Student: The target is enamine/imine deaminase, with this sequence: MGKETIHTDDGPPAAGAYSQATTDGDLVFTAGQIALTPDGDPLSGEPIAVQTERALDNLAAVLEAAGTDFGNVLKTTVYLADIDDFEAMNEVYASYFESEPPARSAVQAGALPLGMAVEIEAVATRP

The starting binder is a nanobody, numbered sequentially along its chain: DVQLQASGGGSVQAGGSLRLSCVASQNKFPVTRMGWYRQVPGSQRERVALIAKDIIDYAGSVEGRFTISRDNAKNSIYLQMNNLKPEDSAVYYCRAFIGKIYWGQGTQVTVSS

Predicted complex (target, then binder):
Amino acid sequence: MGKETIHTDDGPPAAGAYSQATTDGDLVFTAGQIALTPDGDPLSGEPIAVQTERALDNLAAVLEAAGTDFGNVLKTTVYLADIDDFEAMNEVYASYFESEPPARSAVQAGALPLGMAVEIEAVATRP
Amino acid sequence: DVQLQASGGGSVQAGGSLRLSCVASQNKFPVTRMGWYRQVPGSQRERVALIAKDIIDYAGSVEGRFTISRDNAKNSIYLQMNNLKPEDSAVYYCRAFIGKIYWGQGTQVTVSS
């Protein structure tokens, strides 16, 4: 049982020494997703709600490529450039999880790539 | 697997109205986010309207003219499009988030001046 890497063109390409996600066959670990479009256009100037949506849509694309979905997410970690954005981020986040939401950490980071307001990573099971 | 079926497109004169419908196939998962997107050839799809839990949002170009609504019992969303303009001409796609992203096939809207 070895490591497999995950790639999809439906999310922003990995720009550096990382994969969009990796799996051991049972668990999927995603890279942190930020508000880049699949074409690589940054949305760093947009409101937190727009950035959260883009990050979660990117997460969804990566998880789908890994053979899983949001219903199988065990844990999310939300990094915020400013913790005062929590409520606006959470309004969008909650709309992606209707029942049995994953465990979650939300934390303020010192800075995020490309001046983003939010970054979200996930661990999921693979059915 | 979930399938989305969009309908209601057609041709109309400027100032007219159309109503789009999108039905999700019967499924085991709740529909948490649904929306309408449109695409002009050579451009990326743009979101026109979103309905999700406590959120309803519109693109600035359609606000006040378009109304999104949802019938959860029928797993359906609708887009009432009033006071249509030529720049609203596009292929309209419905999108649903049901644990993952699903797209419907497009329905053409053509607005003549």

All structures and binding outcomes here are computed, not measured.

The first trial is T32Q/K53Y/G99V. Binder Thr32 hydrogen-bonds to the target's Ser95 backbone and rests against Glu98, Lys53 grazes target Ala94 and Ser95, and Gly99 shares a backbone hydrogen bond with target Phe70. Suppose these changes were present. Would predicted binding be poorer?

Tutor: Yes, far poorer, with no reliable placement on the target. Branched valine might strain the backbone pairing with Phe70, but any of the changes could be responsible.

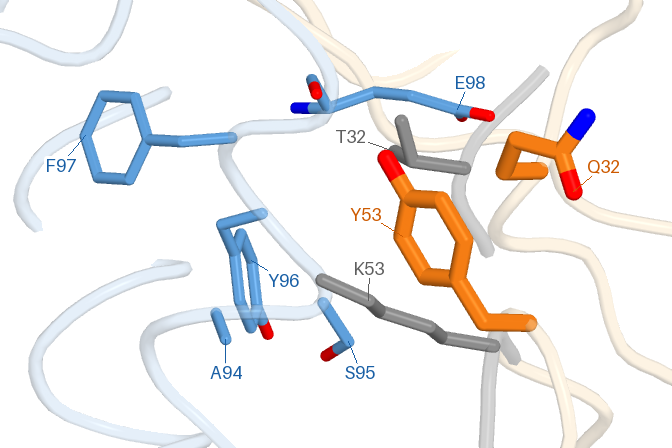
K53Y and T32Q are overlaid on the earlier pose, with old side chains gray, new ones orange, and target residues including Ala94, Ser95 and Glu98 blue. The close-ups each come from a single predicted structure, whose polar contacts are dashed; the description keeps to bonds found in a majority of the models.

Student: Next is L50E/G99L/K100R. Binder Leu50 brushes target Glu53, Gly99 pairs with target Phe70, and Lys100 forms a salt bridge with target Glu64. True or false: predicted binding falls below that of the starting design.

Tutor: True, far below, and no dependable pose emerges. A glutamate beside target Glu53 could cause repulsion, though that change isn't isolated.

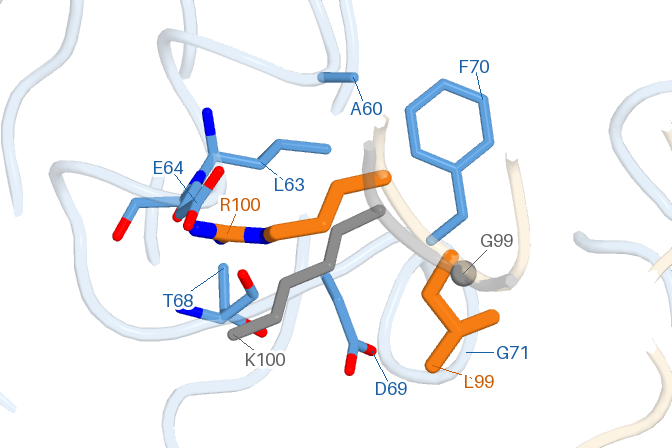
G99L and K100R are overlaid on the earlier pose near target Glu64, Asp69 and Phe70.

Student: Consider R33N/I55L/G99R. Binder Arg33 in CDR1 salt-bridges target Glu53 and hydrogen-bonds to Ser95 and Tyr96. Ile55 in CDR2 touches target Glu91, and Gly99 in CDR3 pairs with target Phe70. How does this variant stack up in the predictions?

Tutor: Ahead of the start, so it becomes the working design. The pose shifts. Binder Asn33 hydrogen-bonds to target Ser95, including its backbone, and Leu55 touches target Glu91 and Val92. Arg99 keeps the backbone bond, lies against target Asp69 and Gly71, and salt-bridges Asp69. Binder Thr32 and Tyr37 gain hydrogen bonds to target Glu98 and Glu53, respectively. A positive side chain plausibly suits the acidic loop, but the credit belongs to the whole set.

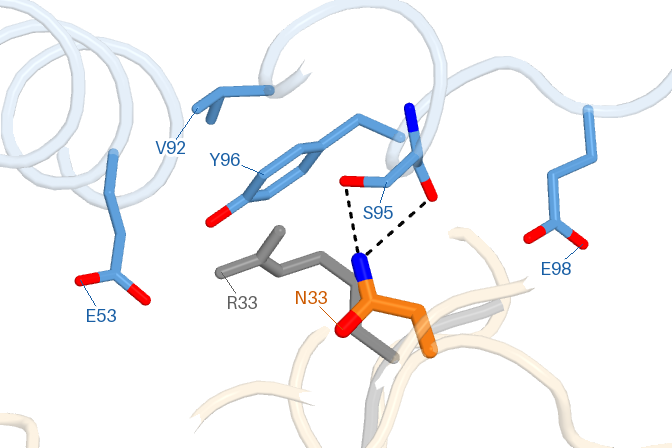
R33N is shown with target Glu53, Ser95 and Tyr96.

Student: Binder Asn33 now bonds to target Ser95, Leu55 meets target Glu91 and Val92, and Ile101 touches target Asp57. Is predicted binding better after N33L/L55F/I101L, or not?

Tutor: Not better; it's much worse. Phe55 and Leu101 keep the same partners, while Leu33 sits against target Ser95 and Tyr96 without hydrogen bonds. Binder Arg47 also stops packing against target Glu53. Losing asparagine's polar bonds is a plausible cost.

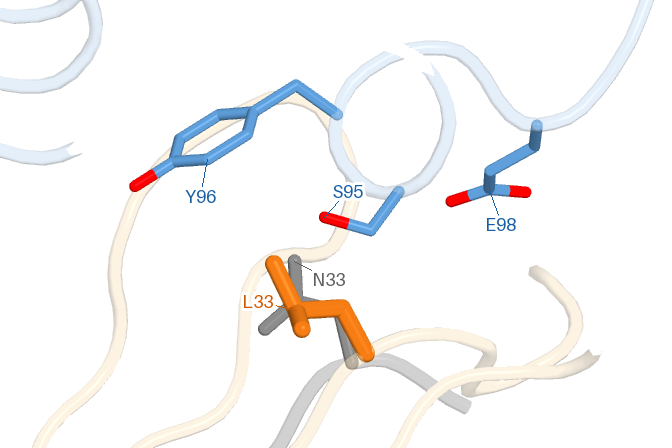
N33L is shown with target Ser95, Tyr96 and Glu98.

Student: Binder Lys53 skims target Glu98, Phe97 nestles against target Phe70 and Tyr96, and Ile101 meets target Asp57. Does K53S/F97Y/I101K improve predicted binding?

Tutor: No, it makes it far worse, leaving the pose uncertain. Tyrosine's hydroxyl may be hard to bury between the target's aromatic rings.

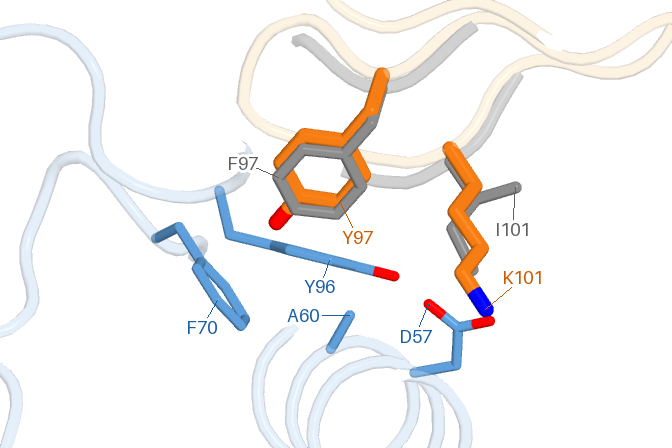
F97Y and I101K are overlaid on the earlier pose near target Asp57, Phe70 and Tyr96.

Student: Binder Thr32 hydrogen-bonds to target Glu98. Arg95 salt-bridges target Glu53 and Asp57 and bonds to Tyr96, while Arg99 engages the target's Asp69 loop. Suppose T32N/R95K/R99G were present. Would we expect a poorer binder?

Tutor: Yes, a much poorer one. In a shifted pose, Asn32 touches target Ser95. Lys95 keeps both salt bridges but loses the Tyr96 bond, and Gly99 retains only its backbone pairing. Charge alone may not replace arginine's branched hydrogen-bonding group at binder position 95, although the lost Asp69 bridge could matter as much.

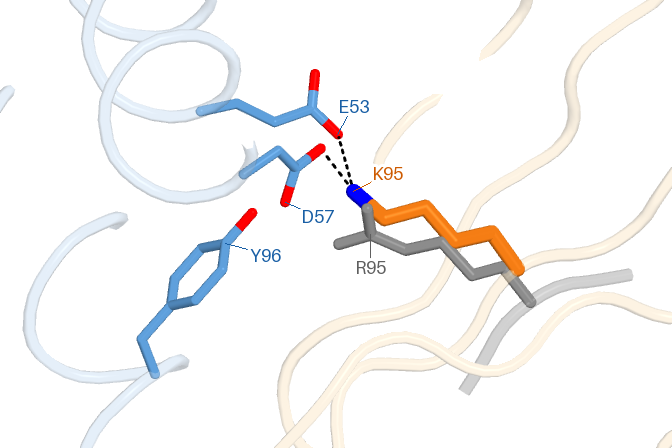
R95K is shown with target Glu53, Asp57 and Tyr96.

Student: N33H/R95I/F97M alters the binder's asparagine at target Ser95, its arginine at target Glu53 and Asp57, and its ring against target Phe70 and Tyr96. True or false: it is no longer predicted to bind as well as the working design.

Tutor: True, by a wide margin, and its placement is unresolved. Isoleucine cannot form arginine's salt bridges, which probably contributes.

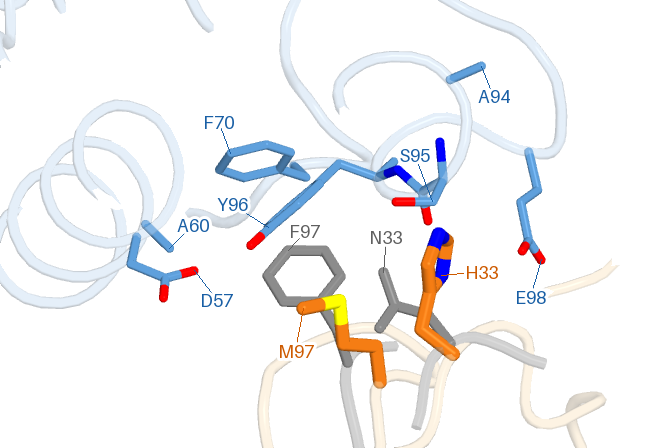
N33H and F97M are overlaid on the earlier pose near target Phe70, Ser95 and Tyr96.

Student: Binder Lys53 only grazes target Glu98, Ile98 has no consistent partner, and Arg99 bridges to target Asp69. How does K53M/I98Y/R99G compare with the working design on computed binding?

Tutor: Far behind it. Met53 just brushes target Ala94 and Ser95, as Tyr98 does target Glu98. Gly99 keeps only the backbone bond, and binder Lys100 loses its bridge to target Glu64. Such glancing contacts probably cannot repay the lost charge pairing.

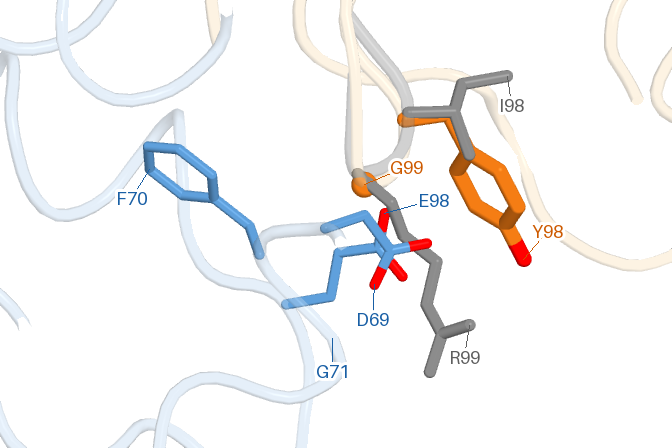
R99G and I98Y are shown with target Asp69, Phe70, Gly71 and Glu98.

Student: Binder Thr32 bonds to target Glu98, Arg95 pairs with target Glu53 and Asp57, and Phe97 leans on target Phe70 and Tyr96. Is modelled binding better after T32V/R95Y/F97R, or not?

Tutor: It's far worse, with no trustworthy pose. The changes remove a positive charge from an acidic patch and put one against aromatic rings, likely a poor exchange.

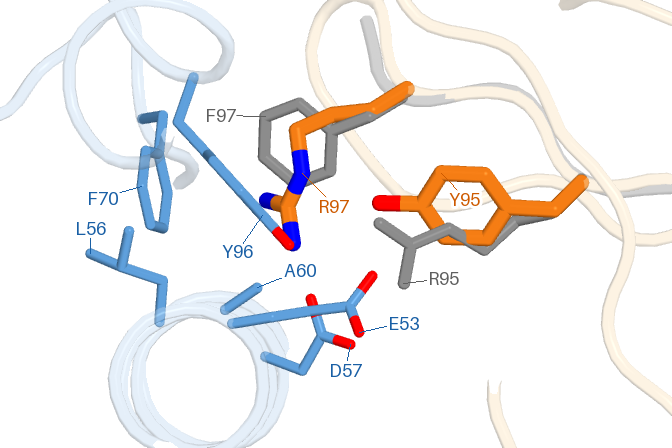
F97R and R95Y are overlaid on the earlier pose near target Glu53, Asp57, Phe70 and Tyr96.

Student: N33H/L55I/R99G changes the binder residues facing target Ser95, Glu91 and Val92, and the Asp69 loop. Does it improve predicted binding?

Tutor: No, it greatly weakens it, and no clear pose results. Ile55 and Gly99 restore starting residues, giving up the side chain that bridges to Asp69. Histidine may also fail to reproduce asparagine's bonding geometry.

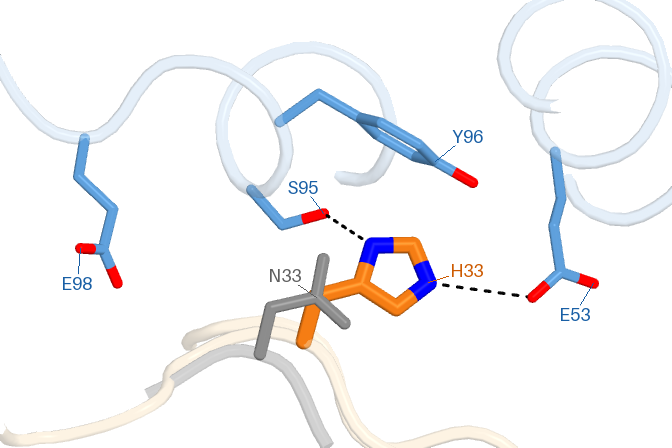
N33H is shown with target Glu53, Ser95 and Tyr96.

Student: Binder Asn33 bonds to target Ser95, Phe97 contacts target Phe70 and Tyr96, and Ile101 touches target Asp57. Suppose N33S/F97H/I101M were present. Would predicted binding suffer?

Tutor: Yes, severely, and the binder has no settled placement. Serine may be too short to stand in for asparagine, and histidine too polar for the aromatic patch.

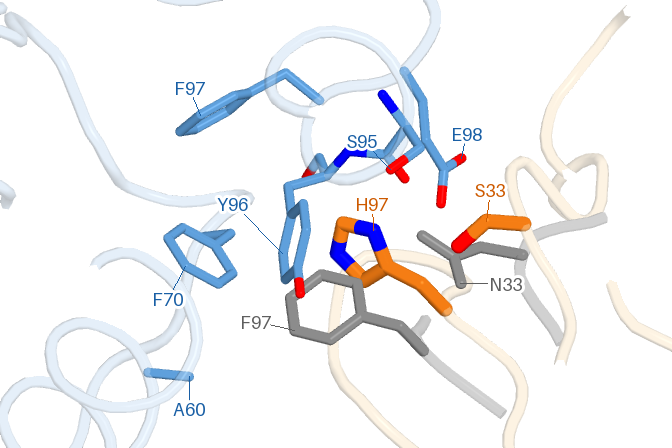
F97H and N33S are shown with target Phe70, Ser95 and Tyr96.

Student: T32K/N33S replaces the binder's hydrogen-bonding partners for target Glu98 and Ser95. True or false: expected binding drops below the working design's.

Tutor: True, it drops sharply, without a reliable pose. Lysine near Glu98 looks complementary, so simple charge doesn't explain it. Losing Asn33 may, though neither change appears alone.

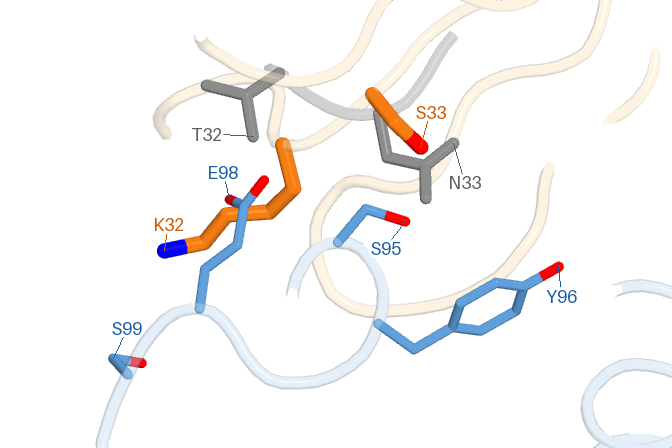
N33S and T32K are overlaid on the earlier pose near target Ser95, Tyr96 and Glu98.

Student: In CDR2, binder Lys53 skims target Glu98, and the binder's own Asp57 has no lasting contact. How does K53N/D57I stack up on predicted binding?

Tutor: Ahead, and it becomes the working design. The pose shifts, with Asn53 against target Ser95 and Ile57 against target Ala49. Binder Thr32 trades its Glu98 hydrogen bond for one to the target's Ser95 backbone, while Asn33 loses its own bond to that backbone and gains contact with target Tyr96. Isoleucine offers alanine a nonpolar partner and removes a negative charge near an acidic surface, which may help alongside Asn53's closer fit.

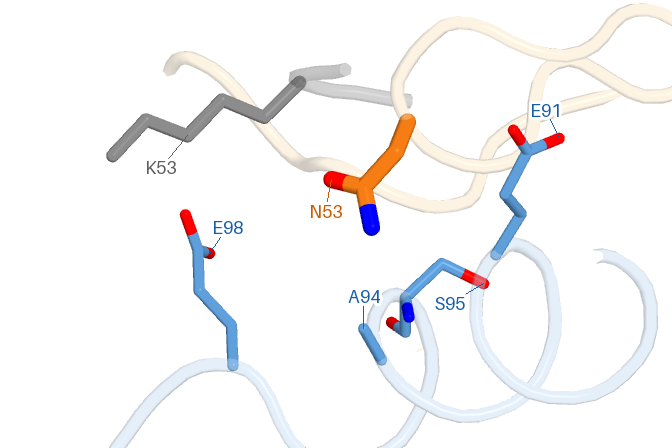
K53N is shown with target Glu91, Ala94, Ser95 and Glu98.

Student: Binder Ala52 lightly touches target Glu91, Val92 and Ser95. Asn53 rests on target Ser95, and Arg95 bonds to target Asp57 and Tyr96. Is computed binding better after A52H/N53H/R95M, or not?

Tutor: It's much worse, and the pose is undetermined. The histidines may crowd the target helix, while methionine supplies neither arginine's charge nor its hydrogen-bond donors.

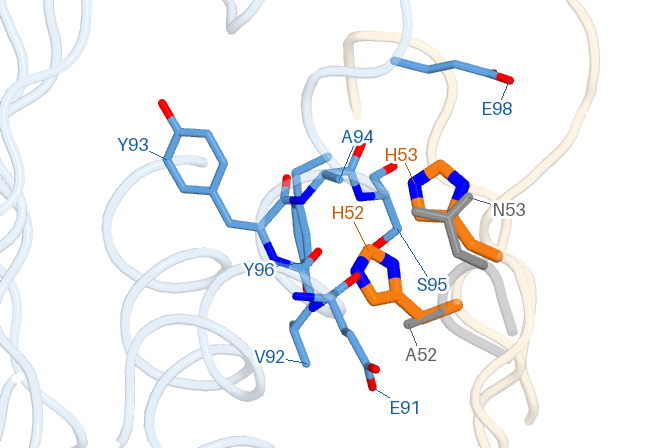
A52H and N53H are overlaid on the earlier pose near target Glu91, Val92 and Ser95.

Student: Binder Pro30 grazes target Glu98, Asn33 meets target Ser95 and Tyr96, and Phe97 sits against target Ala60, Phe70 and Tyr96. Does P30Q/N33S/F97Y improve predicted binding?

Tutor: No, it makes it far worse, with no convincing pose. Ser33 and Tyr97 both recur from earlier losing variants, which casts suspicion on them without separating their effects.

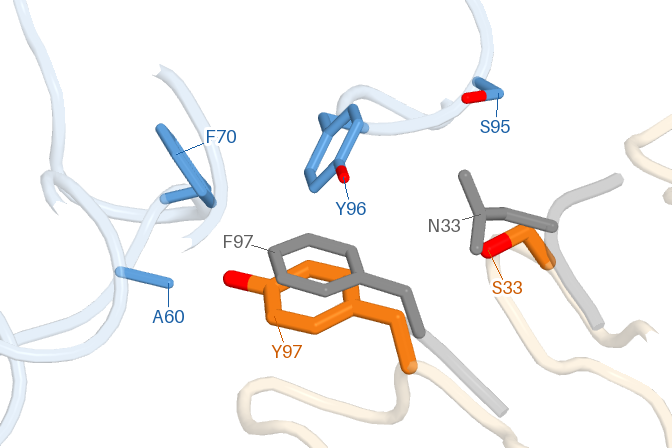
F97Y and N33S are shown with target Ala60, Phe70, Ser95 and Tyr96.

Student: Binder Thr32 bonds to the target's Ser95 backbone, and Phe97 contacts target Ala60, Phe70 and Tyr96. Suppose T32V/F97L were present. Would we expect a poorer binder?

Tutor: No, one about as good, so the working design stays. Val32 lies against target Ser95 and Glu98 without the hydrogen bond. Leu97 still reaches both target rings, and binder Ile101 picks up target Ala60. This suggests that the threonine bond is dispensable and that position 97 needs hydrocarbon bulk more than aromaticity.

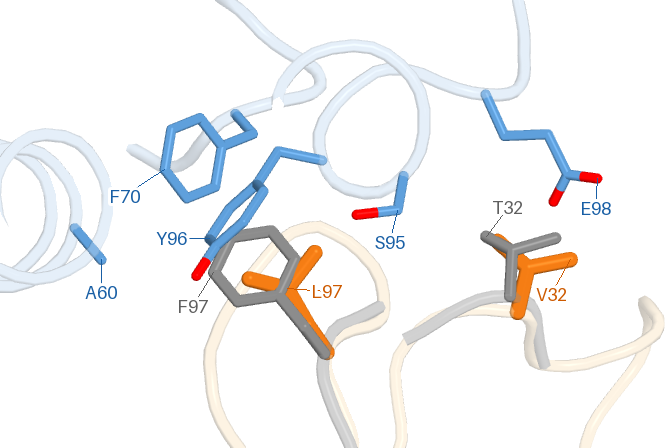
F97L and T32V are shown with target Phe70, Ser95, Tyr96 and Glu98.

Student: Binder Val31 and Ile98 lack stable target contacts, while Thr32 engages target Ser95 and Glu98. True or false: with V31N/T32R/I98D, predicted binding falls short of the working design's.

Tutor: False; it is predicted to bind better and becomes the working design. Arg32 lies against target Glu98, while Asn31 and Asp98 have no steady partners. Binder Ala52 gains packing with target Val92, and Asn53 with target Glu91. Arginine may suit its acidic neighbor, but no salt bridge appears, and the contacts don't fully explain the gain.

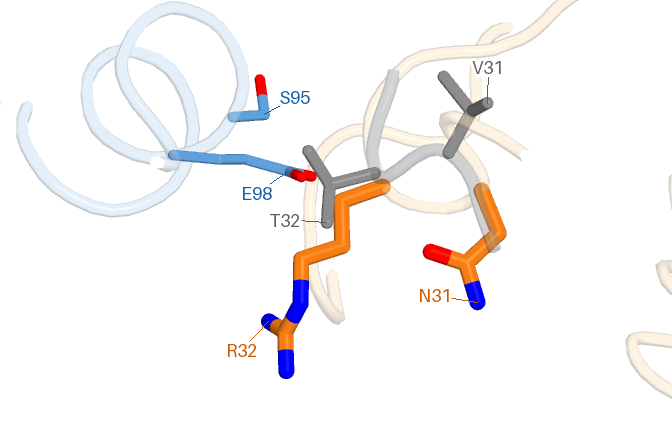
T32R and V31N are shown with target Ser95 and Glu98.

Student: Binder Arg32 touches target Glu98, Asn53 meets target Glu91 and Ser95, and Ile57 rests on target Ala49. How does R32P/N53G/I57D compare on modelled binding?

Tutor: Far behind. None of the new residues holds a target contact. Binder Leu50 and Ala52 lose their packing, and Asp54 its backbone hydrogen bond with target Glu91. Binder Arg95 regains a bridge to target Glu53, apparently too little to offset the loosening of CDR2.

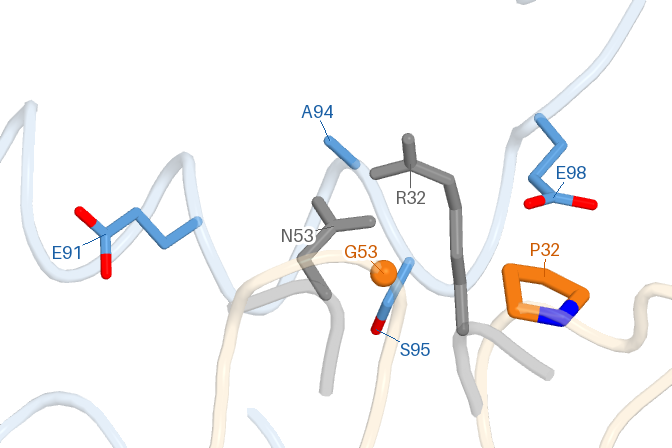
N53G and R32P are shown with target Glu91, Ser95 and Glu98.

Student: Which design comes out best overall?

Tutor: The one carrying R33N/I55L/G99R, K53N/D57I and V31N/T32R/I98D. It has a confidently modelled interface and is predicted to bind far better than the start. Its sequence is: DVQLQASGGGSVQAGGSLRLSCVASQNKFPNRNMGWYRQVPGSQRERVALIANDLIIYAGSVEGRFTISRDNAKNSIYLQMNNLKPEDSAVYYCRAFDRKIYWGQGTQVTVSS

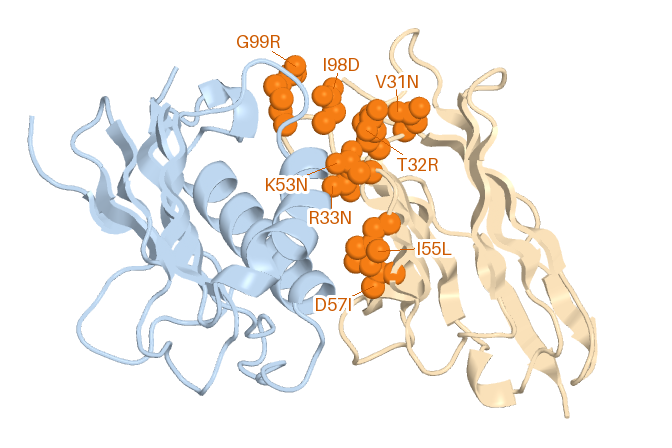
The final complex shows the target in pale blue and the binder in pale orange, with side chains that differ from the start as orange spheres.

Student: What does this target want from a binder?

Tutor: The predictions favor positive and polar partners for its acidic surface. In the binder's framework, Arg47 and Tyr37 engage target Glu53, and Gln44 bonds to target Asp39. In CDR3, Arg95 links target Asp57 and Tyr96, while Arg99 lies along target Asp69 and Gly71 and pairs with the Phe70 backbone. In CDR1, Arg32 meets target Glu98.

They also favor compact amides at binder positions 33 and 53 around target Ser95. Nonpolar side chains suit the remaining spots: phenylalanine or perhaps leucine at binder position 97 against target Phe70 and Tyr96, small Ala52 against target Val92, and Ile57 against target Ala49.

They disfavor polar or charged residues at binder position 97, replacing Asn33 or Arg95, returning position 99 to glycine, and crowding or stripping the CDR2 contacts. Because the changes always come in groups, each single-position preference remains an inference.